# Reshaping a nanobody against DsrE, swap by swap

The target, the bacterial sulfur reduction protein DsrE: MSEEKEKIVFVATHAGEDPERATFPLMLANAAQSMDMEAVVVLQGDGVYLAKKGYADDITFPGLTPLKQLVENYVANGGKFLT

The starting nanobody: QVQLQESGGGLVQAGGSLRLSCKASGITIRGILMTWYRQAPGKERELVALIFTKRPLFTVDSVKGRFTISRDNVQNTVYLEMNNLKPEDTAVYYCNADDAAIDERYWGQGTQVTVSS

In silico complex, binder last:
């Protein structure tokens, strides 16, 4: 019997207008990838801007990892953005 | 009608332990991002820990190994177990529910934690 990698979907509805909430889906996706799960980030509403190259580069919130780093890690580990 | 009620705060000596509870009503926490924040006087609100499913997904470095977030979906309650408390942990602790599916965010009123040296 084969066993598929667990898959979990995160919805991103915010971008630069709300840096904290923009960051959460990517934090969750990175955490899921670190646990050997497949993470899928679905972009909705203002979250669609996160797929634009360079857009996330300046999105930060005190105490959280910069969104740029989270996006880079997510993609480097095979993550994709869906709309 | 959605309410988050924190409890379990208080005054404790350094090295002590507390367990915070966040009871939710009007919303089912299953499938909801649940988070503990804290805010000390004169400081910005800080993310402490978050949980989405059954295991913690994030714990801030300053409390890693000392604080543990957990959830009980039957009791509709989220917990923050705090051990080896330090004076710098003194803050008001807030529970937060973030339902991305409807783009809604809910806050509790907070519970004070004071750690004396």
């Amino acid at each position: 019997m084969s066993e598929e990698k667990e898959k979990i979907v995160f919805v991103a509805t915010h971008a630069g207008e709300d840096p904290e909430r923009a960051t959460f889906p990517l934090m969750l996706a990175n955490a899921a990838q670190s646990m050997d799960m497949e993470a899928v980030v679905v972009l909705q509403g203002d979250g669609v801007y996160l797929a634009k190259k360079g857009y996330a580069d300046d999105i930060t919130f005190p105490g959280l990892t910069p969104l740029k780093q989270l996006v880079e890690n997510y993609v480097a580990n095979g993550g994709k953005f869906l709309t | 009608q959605v309410q988050l009620q924190e409890s379990g705060g208080g005054l404790v000596q350094a090295g002590g332990s507390l367990r915070l509870s966040c009871k939710a009503s009007g919303i089912t926490i299953r499938g909801i991002l649940m988070t503990w924040y804290r805010q000390a006087p004169g400081k910005e609100r800080e993310l402490v820990a978050l949980i989405f499913t059954k295991r913690p997904l994030f714990t801030v470095d300053s409390v890693k190994g000392r604080f543990t977030i957990s959830r009980d979906n039957v009791q509709n309650t989220v917990y923050l177990e705090m051990n080896n408390l330090k004076p710098e942990d003194t803050a008001v602790y807030y529970c937060n529910a973030d339902d991305a599916a409807i783009d809604e965010r809910y806050w509790g009123q907070g519970t004070q934690v004071t750690v004396s040296s």

The site combined a greasy helical surface (target Phe24, Met27 and Leu28) with a polar patch (target His14, Glu20 and Arg21). The nanobody's CDR1 and CDR2 loops covered the greasy part, CDR3 met the polar part, and the framework touched both. Numbering runs sequentially along each chain, without an antibody scheme.

All structures and binding effects here were computed, not measured. A script made each variant from the best design so far, called the reference.

## R105E

Placed in the starting design, R105E shifted predicted binding sharply for the worse. Arg105 in CDR3 had rested against target Arg21 despite their like charges. Glutamate might seem a better partner, yet the variant could not be placed reliably on the target. Repulsion from target Glu20 may have contributed.

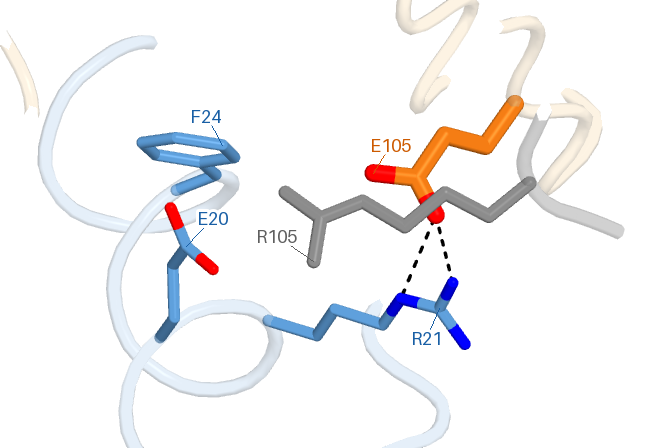
R105E, with the old side chain gray, the new one orange, and target Glu20, Arg21 and Phe24 blue. Only one of the repeated predictions is pictured each time, with dashes for its possible hydrogen bonds; the discussion ignores those that don't recur across predictions.

## A101I

With A101I in place, the nanobody was predicted to bind better, and it became the reference. Neither side chain at this CDR3 position touched the target consistently, and binder Leu33 lost contact with target Leu28. The contacts did not explain the gain.

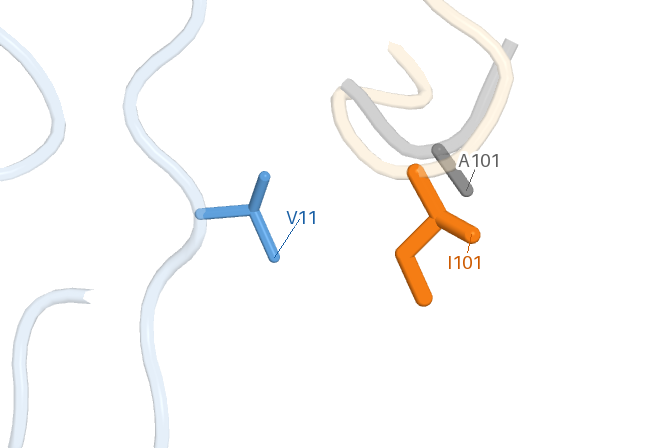
A101I, shown with target Val11.

## D98A

Variant D98A showed a large loss in predicted affinity. Alanine removed the salt bridge from CDR3's Asp98 to target Arg21, and no dependable binding arrangement emerged, suggesting that this charge pair helped anchor the loop.

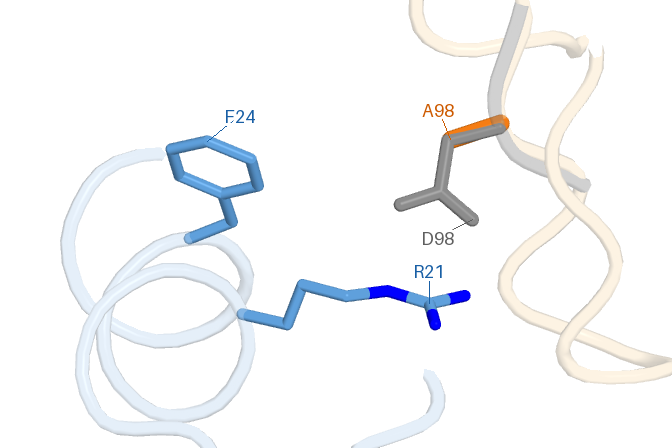
D98A laid onto the reference pose, with target Arg21 and Phe24.

## R105E alongside Ile101

Repeated in the reference carrying Ile101, R105E made modelled binding far worse. The contact with target Arg21 again gave way to an uncertain placement, so the nearby isoleucine had not rescued the charge reversal.

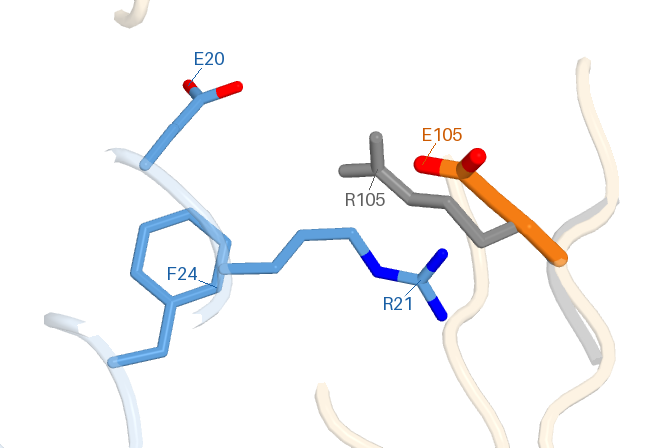
R105E laid onto the reference pose, with target Glu20, Arg21 and Phe24.

## F58H

With F58H, the nanobody was expected to bind better, and the swap was kept. In CDR2, histidine preserved phenylalanine's packing against target Met27 and Leu64 while adding a hydrogen bond to the backbone of target Gly63. A polar ring probably suited this meeting of greasy side chains and exposed backbone. Elsewhere, binder Leu57 reached target Met27, and binder Phe52 left target Ile8.

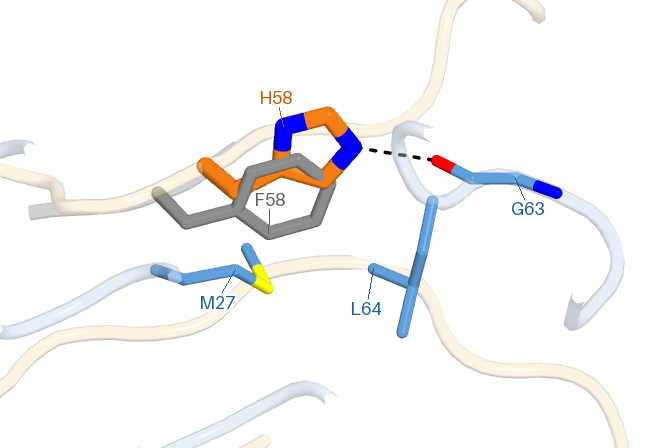
F58H, shown with target Met27, Gly63 and Leu64.

## H58S

Variant H58S lost predicted affinity, so histidine stayed. Serine kept the hydrogen bond to target Gly63 but gave up target Met27 and Leu64, suggesting that the ring mattered too. Among other rearrangements, binder Asp98 lost its salt bridge.

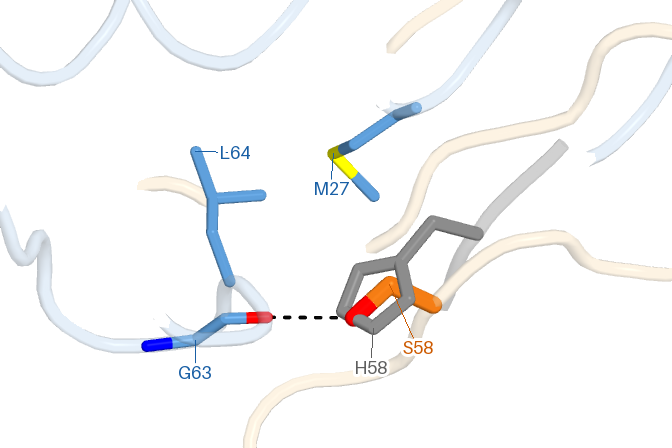
H58S, shown with target Met27, Gly63 and Leu64.

## R105M

Introducing R105M moved predicted binding unfavorably. In the current reference, binder Arg105 formed a salt bridge with target Glu20 while lying against target Arg21. Methionine retained only the packing, so the bridge was apparently worth more than relief from like charges.

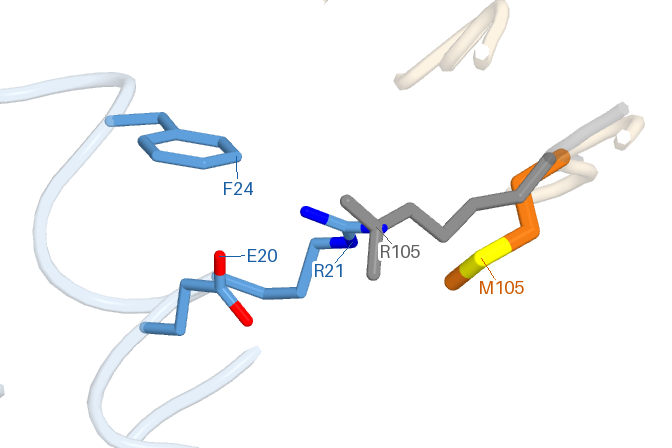
R105M, shown with target Glu20, Arg21 and Phe24.

## L33P

Carrying L33P, the nanobody was predicted to bind far worse. Leu33 in CDR1 had leaned on target Phe24, whereas the proline variant found no convincing fit. Proline shortens the side chain's reach and restricts the backbone, and either could have been responsible.

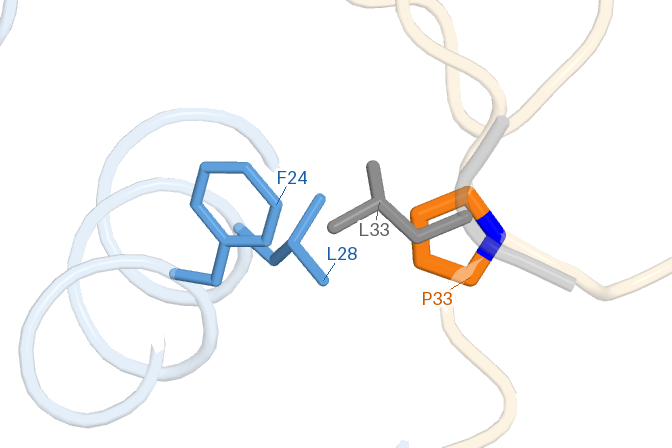
L33P, shown with target Phe24 and Leu28.

## R105Y

Variant R105Y brought a steep drop in computed affinity. Tyrosine lost the salt bridge to target Glu20 and only grazed target Arg21. A rigid, neutral ring seemed a poor substitute for arginine's flexible stem and charged tip.

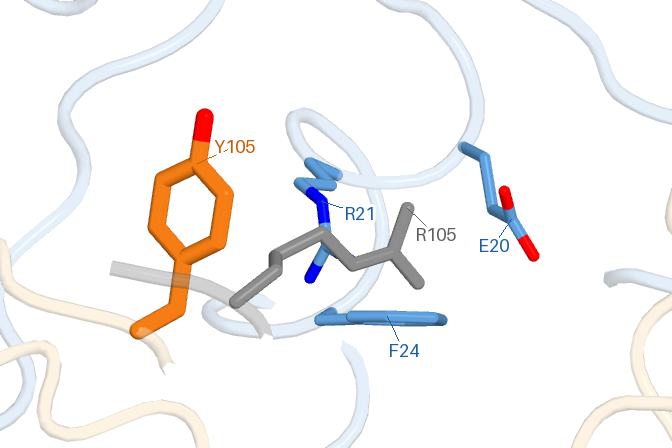
R105Y, shown with target Glu20, Arg21 and Phe24.

## L57A

Added to the reference, L57A weakened predicted binding. Leu57 in CDR2 had covered target Met27 and Leu28, while alanine scarcely reached target Ala31. Neighbors gained some packing, but binder His58 lost its hold on target Gly63 and Leu64, hinting that leucine helped position the loop.

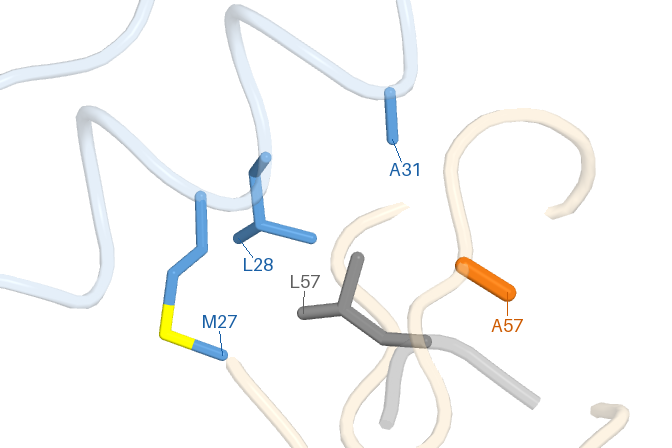
L57A, shown with target Met27, Leu28 and Ala31.

## D98E

With D98E in place, modelled binding was worse. Glutamate kept the salt bridge to target Arg21 and even added packing against that residue and target Phe24. The contacts offered no clear explanation, though the longer side chain may have fitted less comfortably.

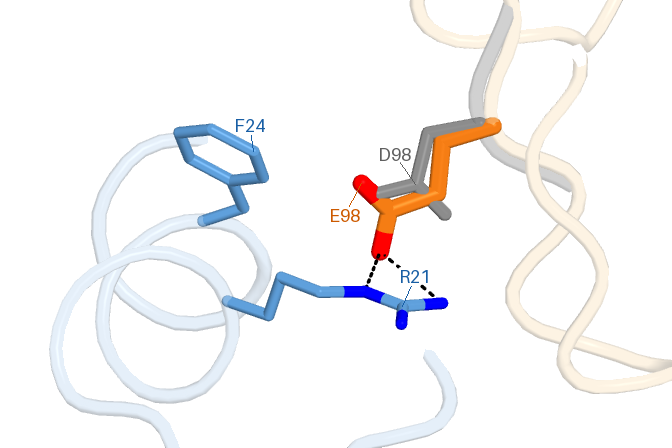
D98E, shown with target Arg21 and Phe24.

## L57M

Variant L57M registered a loss in predicted affinity. Where leucine had nestled against target Met27 and Leu28, methionine merely brushed target Leu28 and Ala31. As with alanine, binder His58 let go of target Gly63 and Leu64. Leucine's branched shape therefore seemed to matter beyond its greasiness.

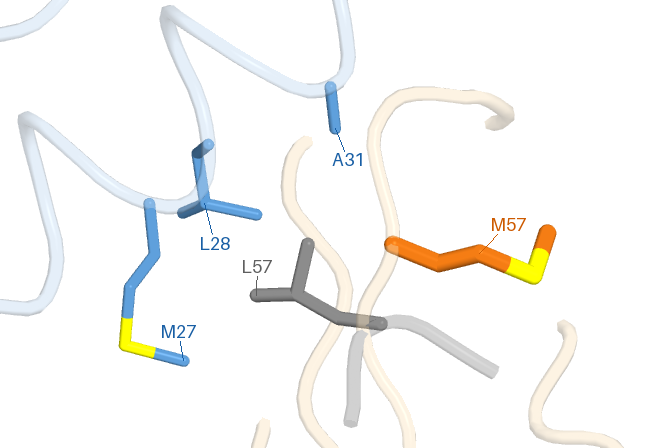
L57M, shown with target Met27, Leu28 and Ala31.

## D98F

Putting D98F into the reference greatly weakened computed binding. Phenylalanine traded the salt bridge with target Arg21 for contact with target Phe24, while binder His58 lost its packing. The new hydrophobic contact apparently could not replace the charge pair.

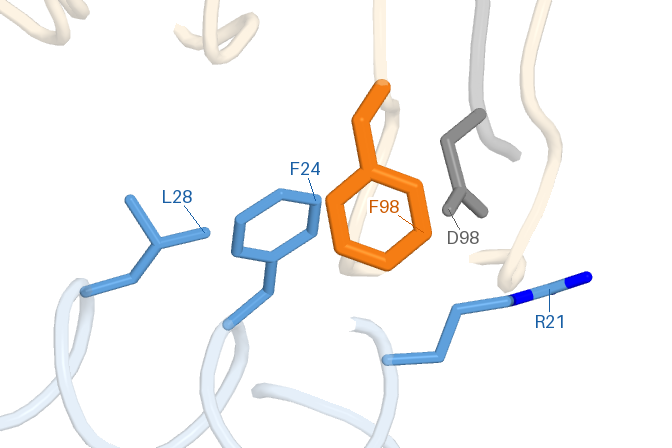
D98F, shown with target Arg21, Phe24 and Leu28.

## F52Y

With F52Y, the nanobody was predicted to bind better, and it became the reference. Tyrosine in CDR2 lay against target Phe10 and Leu28, just as phenylalanine had. Its hydroxyl showed no hydrogen bond to the target, leaving the gain unexplained.

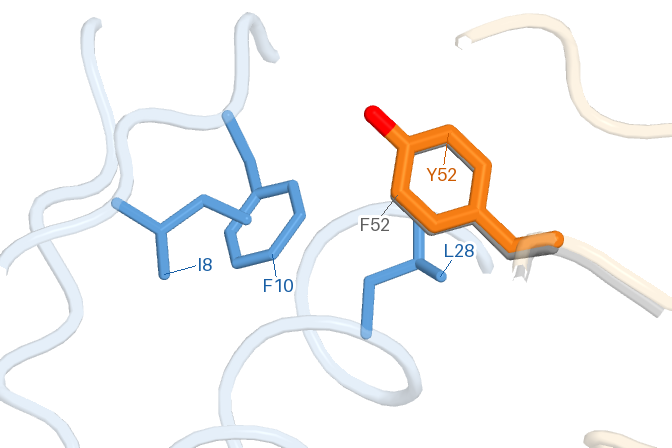
F52Y, shown with target Ile8, Phe10 and Leu28.

## D98L

Variant D98L suffered a large loss in modelled affinity. Leucine touched target Phe24 but could not form aspartate's salt bridge to target Arg21. Binder Asp103 also lost its hydrogen bond to target His14. New contacts, including a backbone hydrogen bond between binder Ala100 and target Val11, evidently did not compensate.

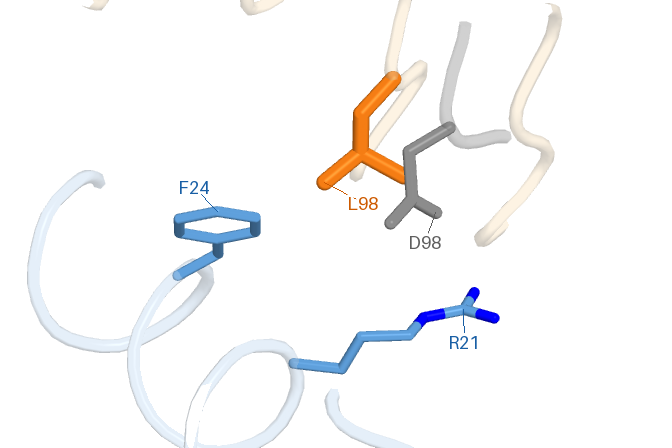
D98L, shown with target Arg21 and Phe24.

## P56F

In the reference, P56F shifted predicted binding for the worse. Pro56 in CDR2 had made no lasting contact, whereas phenylalanine reached target Ile8, Ala31, Ala32, Met35 and Met37, and binder Arg55 gained a salt bridge to target Glu6. However, binder Leu57 came off target Met27 and Leu28, and binder His58 off target Leu64. The displaced contacts may have been the more valuable ones.

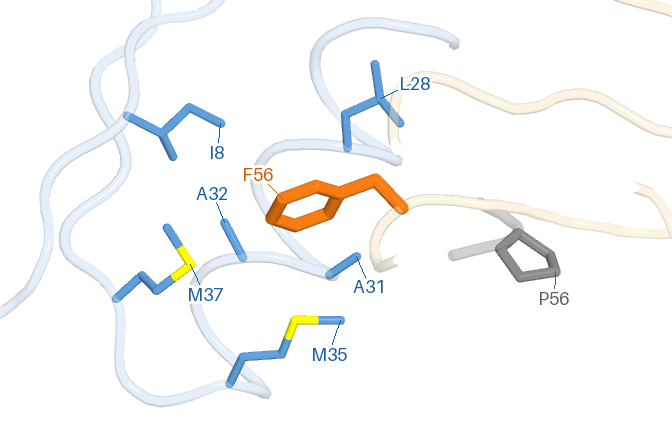
P56F, with the old binder laid onto the new pose beside target Ile8, Leu28, Ala31, Ala32, Met35 and Met37.

## The resulting design

The best design carried A101I, F58H and F52Y: QVQLQESGGGLVQAGGSLRLSCKASGITIRGILMTWYRQAPGKERELVALIYTKRPLHTVDSVKGRFTISRDNVQNTVYLEMNNLKPEDTAVYYCNADDAIIDERYWGQGTQVTVSS

It was predicted to bind far better than the starting nanobody, with moderate confidence in the modelled interface.

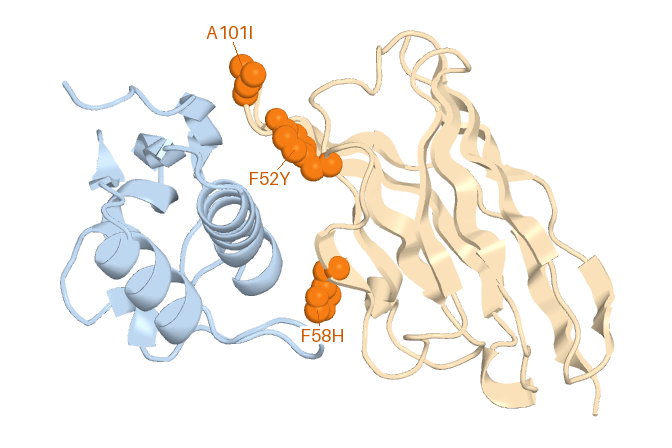
The whole final complex, with the target pale blue, the binder pale orange, and the side chains changed by A101I, F58H and F52Y as orange spheres.

## What DsrE wants from a binder

At the polar patch, the predictions favored aspartate at binder position 98, paired with target Arg21. Glutamate there was worse, and every neutral replacement tried was far worse. Binder Arg105, beside target Glu20 and Arg21, outperformed acidic, aromatic and flexible hydrophobic alternatives. Binder Tyr37 and Asp103 also made polar contacts here but were never swapped.

Across the greasy surface, the predictions favored leucine at binder positions 33 and 57, tyrosine at 52, and histidine at 58, where a ring could both pack and hydrogen bond to the target backbone. Isoleucine was preferred at binder position 101, for reasons the contacts did not reveal.

The changes to avoid, according to the predictions, were removing the binder's charges at 98 or 105, placing proline at 33, shrinking 57 or 58, and adding bulk at 56 at the expense of the existing CDR2 packing.